# Substitutions in a minibinder against a putative acetyltransferase

The target is a putative acetyltransferase from Intrasporangiaceae.

Target sequence: MAHLVRPDARYHASYLAAHDELVRESADGQAARDGDGDWQQAPDPTTGFAGLSFTRESLEDPAEFRRLVAARRAEELPETPRPAGRVPCTFLWLVEGEEYLGSFALRHELTPWLLDQGGHIGYRVRPSARERGHGRTGLEQTLELAAEMGMPRVLITCREDNLASRRVIEHVGGVLEDVRGGMRRCWVELGPSPSPDGVRPRP

Starting minibinder sequence: MGPKVGIEGNVVFLSWPDEEGEAIIAFYSLDTGEIFIFYEEKIFVFPADLEELLNMTDKEFIEKYIKEIEKQ

Structure prediction before any mutation:
Amino acid sequence: MAHLVRPDARYHASYLAAHDELVRESADGQAARDGDGDWQQAPDPTTGFAGLSFTRESLEDPAEFRRLVAARRAEELPETPRPAGRVPCTFLWLVEGEEYLGSFALRHELTPWLLDQGGHIGYRVRPSARERGHGRTGLEQTLELAAEMGMPRVLITCREDNLASRRVIEHVGGVLEDVRGGMRRCWVELGPSPSPDGVRPRP
Amino acid sequence: MGPKVGIEGNVVFLSWPDEEGEAIIAFYSLDTGEIFIFYEEKIFVFPADLEELLNMTDKEFIEKYIKEIEKQ
């Protein structure tokens, strides 16, 4: 069963294969629709943190891949120093067995840019794993984590023309607020609202 | 050898190889003059001199900082 984990070097080979799929998809049409997400402002899998960059070639080295993994795991801690304009972000990988299927990022806060375009959650499913419900599975589990963190609601965005992402976001309870610059902005309510009479909405 | 280095804004990323195959990951703040060391899923903070850090080997870094963290 596919499930979310924090980044882990055991998925090294599958992660690189997924990257190669994404590169081929981009080269084949520019209009490649990933079917299960828009990765707006999300880190490129090979982009570093705090000026440390990785390339597809350098990541073949297991030591370099472990650096990427450690950097991603450090990014969720509020204490980690970060450049201005960045917020803590939890990176999650959807995996099944030894296979990496996709990435989900949960930003802990919204900057003005994230509120307008990027949202709390960015995700991408590897091309060969699309149309199998993995976008939905990963989003559901990312939203469970957001709820556990105490977030009352989460903003998820997608391009207006990304019909597959629209369906996934609607399935998990996303409600359209508006469209800005071609991006649909949808909120998912996560927890019970405070009740004036103290009675919980659910038993 | 010294660490691998990245710089963005006032944050310097520093990384040394670990003999056991784990990466040593740290961040230096130019604003505060402190090193933030990622160890066992936590951040530990020490005052530090960036020039000294850039000239440290992994063994020197472990002796000065990692062993101190392990003392808790």

All structures and outcomes described here are computed predictions about the binding interface, not measurements.

1. The starting design is the first reference, and this variant puts glutamate in place of its Pro17, on strand 2. Predicted affinity is far lower. Proline only grazes the target's Arg67, yet with glutamate the binder has no reliable docked position. So slight a contact does not explain a loss this large.

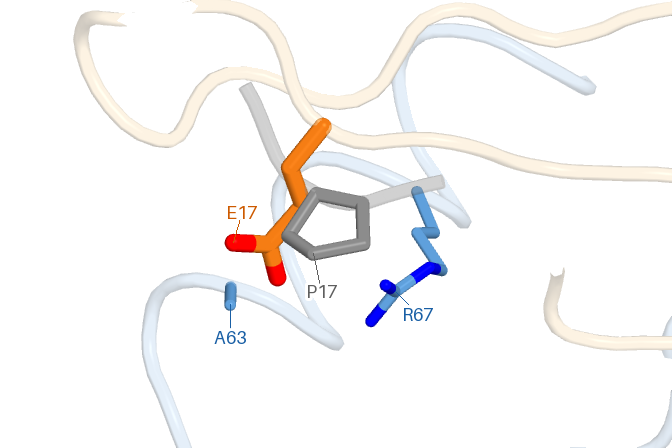
Glutamate (orange) in place of Pro17 (gray), with target Ala63 and Arg67 (blue) and the variant overlaid on the reference pose. In every panel, a dashed line is a polar contact in that particular model; the text follows the consensus of the predictions, so the two can differ.

2. Isoleucine replaces Phe27 on the binder's strand 3, and histidine replaces Phe38 on strand 4. The pair is predicted to be strongly deleterious. In the reference, Phe27 lies against target Phe49, Ala74, Thr80 and Pro81, while Phe38 covers target Arg73, Ala74 and Leu77. The variant cannot be placed with confidence, plausibly because a smaller side chain and a more polar ring together weaken this hydrophobic patch.

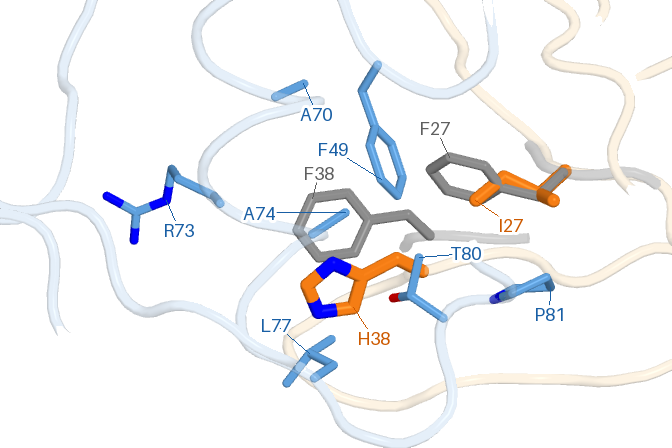
Isoleucine in place of Phe27 and histidine in place of Phe38, overlaid on the reference pose near target Phe49, Arg73, Ala74, Leu77 and Pro81.

3. Tryptophan takes the place of both Ser15, on binder strand 2, and Phe38. By the model, this variant is much less likely to bind. The reference's serine hydrogen-bonds to target Arg67 and its Phe38 rests against the target helix, whereas the variant has no dependable pose. Either bulky indole could crowd the interface, and their effects cannot be separated.

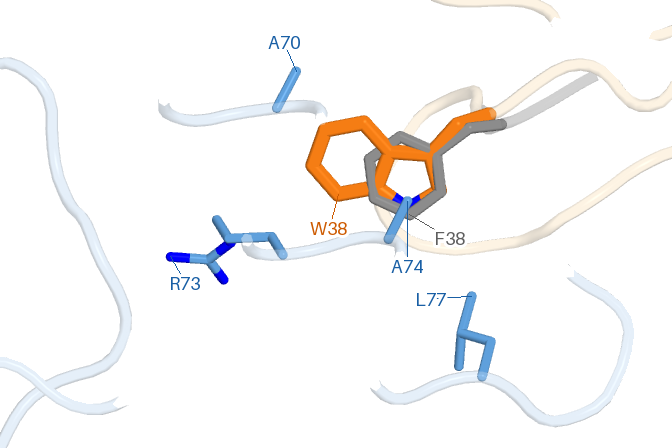
Tryptophan in place of Phe38, with target Ala70, Arg73, Ala74 and Leu77.

4. Tyrosine in place of Glu8, on binder strand 1, is predicted to be neutral. Glutamate touches target Ala50 and Pro83 and forms a salt bridge with Arg86. Tyrosine keeps these neighbours, adds target Gly51 and trades the salt bridge for a hydrogen bond, while binder Ile7 loses its backbone hydrogen bond to Ala50. Gains and losses appear to cancel, and Glu8 stays.

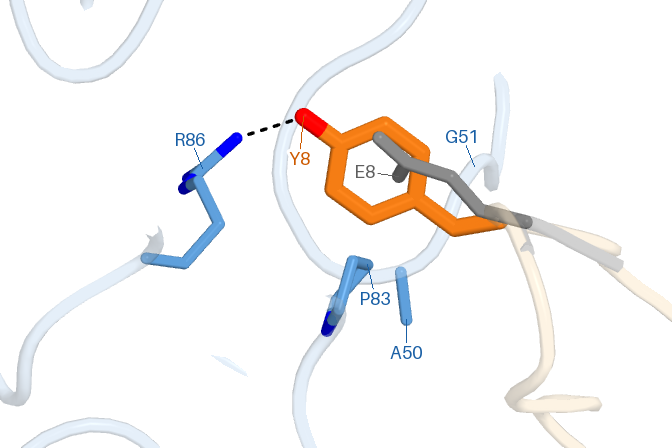
Tyrosine in place of Glu8, with target Ala50, Gly51, Pro83 and Arg86.

5. With valine in place of the binder's Pro17, predicted affinity is higher. Valine makes no lasting contact with the target, so the benefit is probably indirect: its branched side chain suits a β-strand better than proline or glutamate does. Elsewhere, binder Glu22 gains a salt bridge to target Arg66, although binder Ile7 loses its backbone bond to target Ala50. This variant becomes the reference.

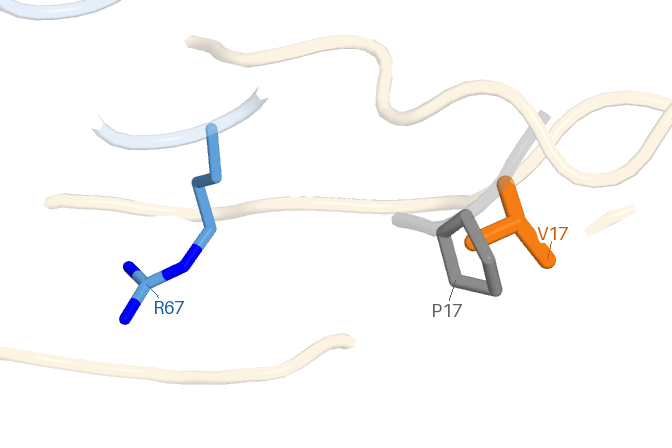
Valine in place of Pro17, with target Arg67.

6. Isoleucine in place of Phe36, on binder strand 4, makes binding far less likely in the model. The phenylalanine lies against target Pro81, and without it no convincing complex emerges. Aromatic faces stack well on proline rings, an arrangement that the shorter, branched isoleucine presumably cannot reproduce.

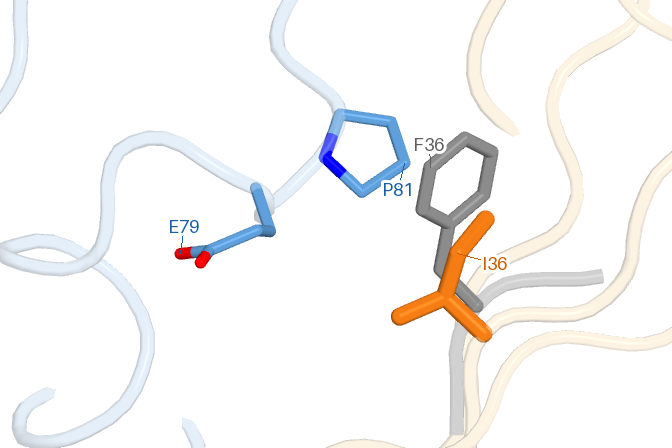
Isoleucine in place of Phe36, with target Glu79 and Pro81.

7. The binder receives asparagine in place of Lys4, on strand 1, and threonine in place of Glu22, on strand 3. Predicted affinity falls. Lys4 forms a salt bridge with target Glu64, despite lying near the positive Arg67, and Glu22 forms another with target Arg66. Asparagine still hydrogen-bonds to Glu64 and touches Arg67, but threonine scarcely reaches Arg66. The lost charge pairs are the likely cause, in unknown proportions.

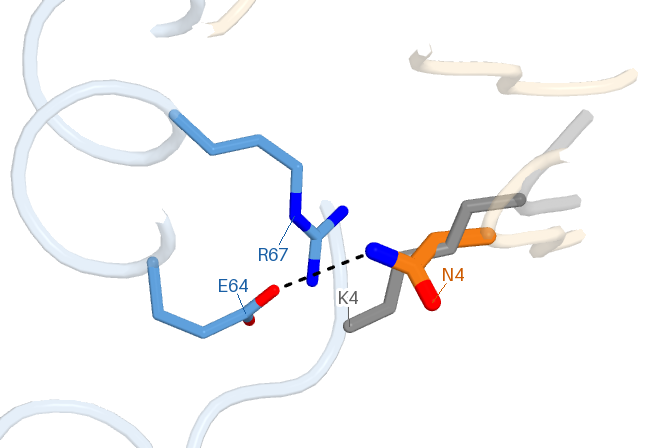
Asparagine in place of Lys4, with target Glu64 and Arg67.

8. Glutamine in place of the binder's Phe27 is predicted to be severely deleterious. The ring's contacts with target Phe49, Ala74, Thr80 and Pro81 give way to an uncertain pose. A flexible, polar amide is probably a poor match for this largely nonpolar surface.

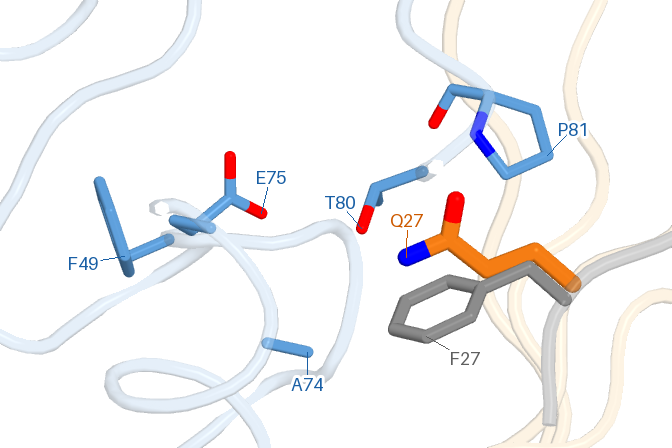
Glutamine in place of Phe27, with target Phe49, Ala74, Glu75, Thr80 and Pro81.

9. Proline replaces Ala23 on binder strand 3, and the design is more likely to bind, by the model. Alanine touches only target Arg67, whereas proline meets both Arg66 and Arg67. Its ring may offer more surface to the arginines' long hydrocarbon stems, and may also stiffen the local backbone. Pro23 joins Val17 in the reference.

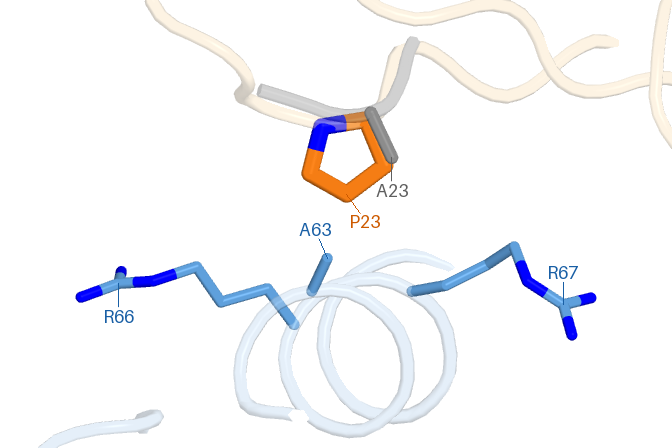
Proline in place of Ala23, with target Ala63, Arg66 and Arg67.

10. Glycine in place of Val11, on binder strand 2, lowers predicted affinity sharply. Valine nestles against the target loop at Pro81, Arg82 and Pro83, and the glycine variant finds no well-defined position. Removing the side chain probably leaves a gap against that loop, and glycine's flexibility could also loosen the strand.

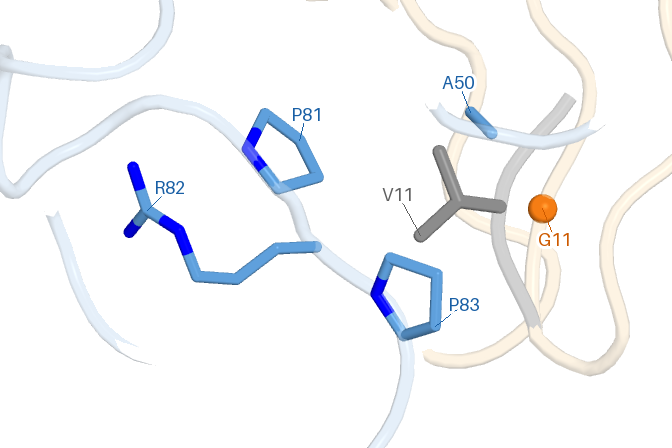
Glycine in place of Val11, overlaid on the reference pose near target Ala50, Pro81, Arg82 and Pro83.

11. This variant has tyrosine in place of Ile25, on binder strand 3. The model rates it much less likely to bind. Isoleucine fits against Ala70 and Ala71 of the target helix, but with tyrosine the docking becomes unreliable. Small alanines let a partner approach closely, which may leave no room for a long aromatic side chain.

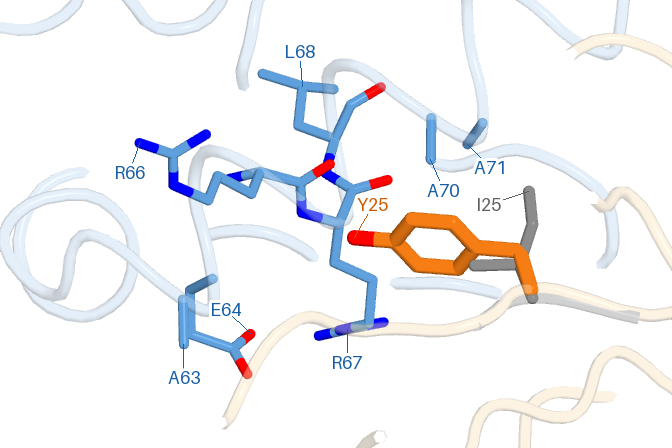
Tyrosine in place of Ile25, overlaid on the reference pose near target residues including Arg67, Ala70 and Ala71.

12. Serine replaces the binder's Glu8, and tyrosine replaces Phe13 on strand 2. Predicted affinity is essentially unchanged. Serine gives up the salt bridge to target Arg86 and a hydrogen bond to the Gly51 backbone, and only brushes Pro83. Tyrosine keeps the contact with target Leu52 and adds Ala50 and Gly51, while binder Phe27 loses touch with target Phe49. The new packing may offset these losses, and neither substitution is kept.

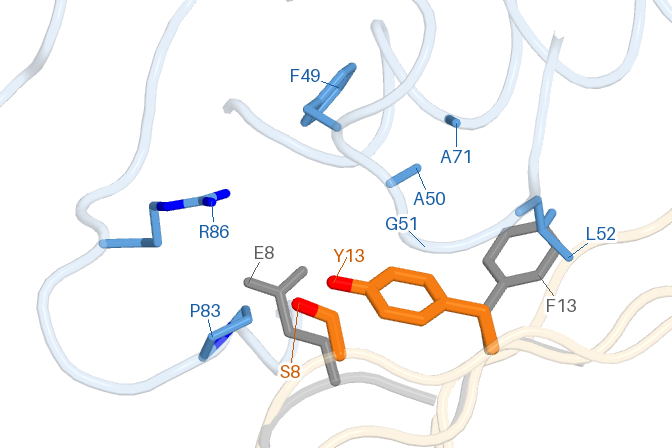
Serine in place of Glu8 and tyrosine in place of Phe13, with target Ala50, Gly51, Leu52, Pro83 and Arg86.

13. Isoleucine in place of the binder's Phe27, now on its own, is predicted to be deleterious. The binder adopts a different pose, in which isoleucine meets target Ala70, Arg73 and Ala74 but misses Phe49, Thr80 and Pro81. It seems too short to span helix and loop as the ring does. The heavier loss in variant 2 suggests that histidine at binder position 38 adds harm, although the references differ.

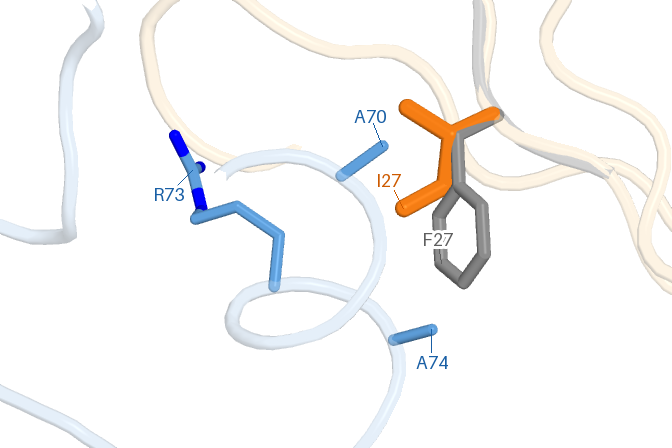
Isoleucine in place of Phe27, with target Ala70, Arg73 and Ala74 and the reference binder overlaid on the variant's pose.

14. The binder carries glutamine in place of Val11 and valine in place of Ile43, on strand 5. Together they give a far lower predicted affinity. Glutamine still lies against target Pro81, Arg82 and Pro83, while the shorter Val43 keeps target Glu79 but loses Leu77. Burying a polar amide could be costly, as could the missing leucine contact, and neither can be singled out.

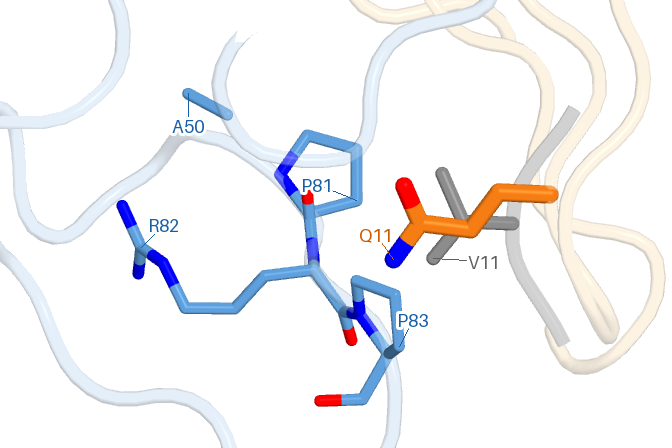
Glutamine in place of Val11, with target Ala50, Pro81, Arg82 and Pro83.

15. With valine in place of Phe27, the binder is less likely to bind, by the model. The pose shifts, and valine retains only target Ala74 among the ring's partners. As with isoleucine, hydrophobic character alone appears insufficient without the ring's reach and flat face.

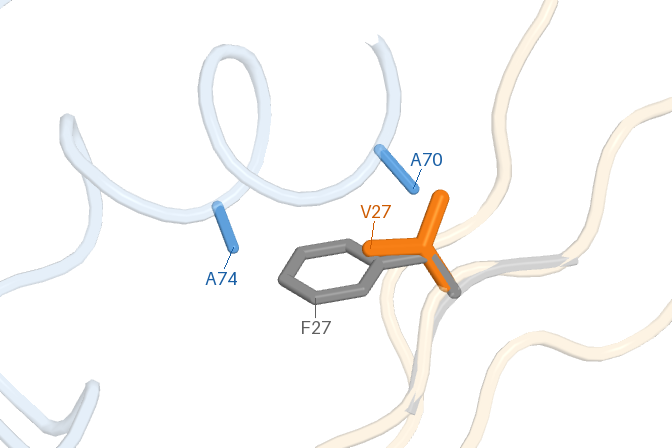
Valine in place of Phe27, with target Ala70 and Ala74 and the reference binder overlaid on the variant's pose.

16. Serine in place of the binder's Phe38 is predicted to be highly deleterious. Phenylalanine spreads across target Ala70, Arg73, Ala74 and Leu77, whereas serine makes only glancing contact with Ala74. This single substitution suggests that broad nonpolar cover of the helix face is a major contribution.

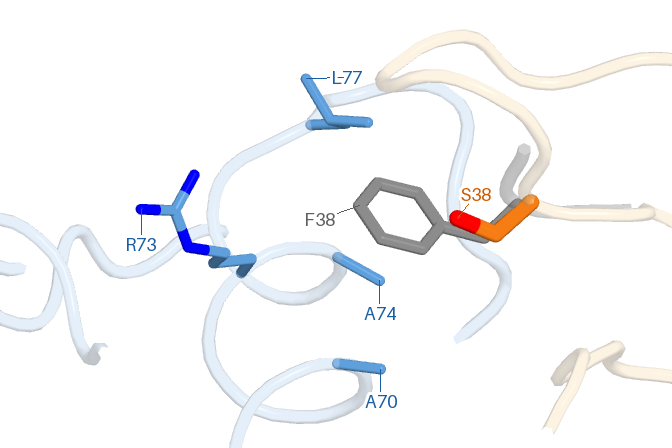
Serine in place of Phe38, with target Ala70, Arg73, Ala74 and Leu77.

17. Tyrosine replaces the binder's Phe27, and lysine replaces Val45 on strand 5. Predicted affinity rises, and both enter the reference. Tyrosine preserves aromatic packing against target Ala74, Thr80 and Pro81, though not Phe49, and neither residue at position 45 holds a contact with the target. The contacts do not explain the gain, which could come from either substitution.

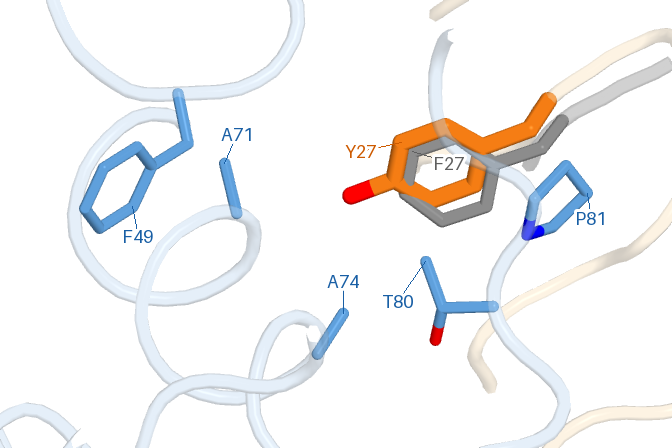
Tyrosine in place of Phe27, with target Phe49, Ala71, Ala74, Thr80 and Pro81.

The best design is variant 17, which carries Val17, Pro23, Tyr27 and Lys45. Its interface is modelled with confidence, and its predicted affinity is far higher than that of the starting design.

Final sequence: MGPKVGIEGNVVFLSWVDEEGEPIIAYYSLDTGEIFIFYEEKIFKFPADLEELLNMTDKEFIEKYIKEIEKQ

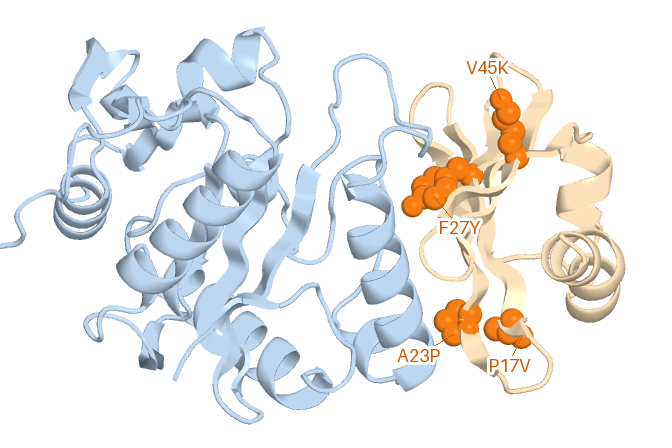
The whole final complex, with the target pale blue, the binder pale orange and the side chains that differ from the start as orange spheres.

For this target, the predictions favor a sheet that lays closely fitted, mostly nonpolar side chains across the helix from Ala70 to Ala74 and the loop from Leu77 to Pro83. On the binder, that means phenylalanine or tyrosine at 27, phenylalanine at 36 and 38, valine at 11 and isoleucine at 25. Proline at 23, against target Arg66 and Arg67, is also favored, as is valine at 17, apparently indirectly.

Around this core, binder Lys4, Glu8, Glu22 and Glu41 pair with target Glu64, Arg86, Arg66 and Arg73, respectively. The predictions support keeping Lys4 and Glu22, tested only together, while position 8 is more tolerant and Glu41 is untested. They argue against removing the rings at 27, 36 or 38, stripping the side chain from 11, enlarging 25 to tyrosine, or placing glutamate at 17.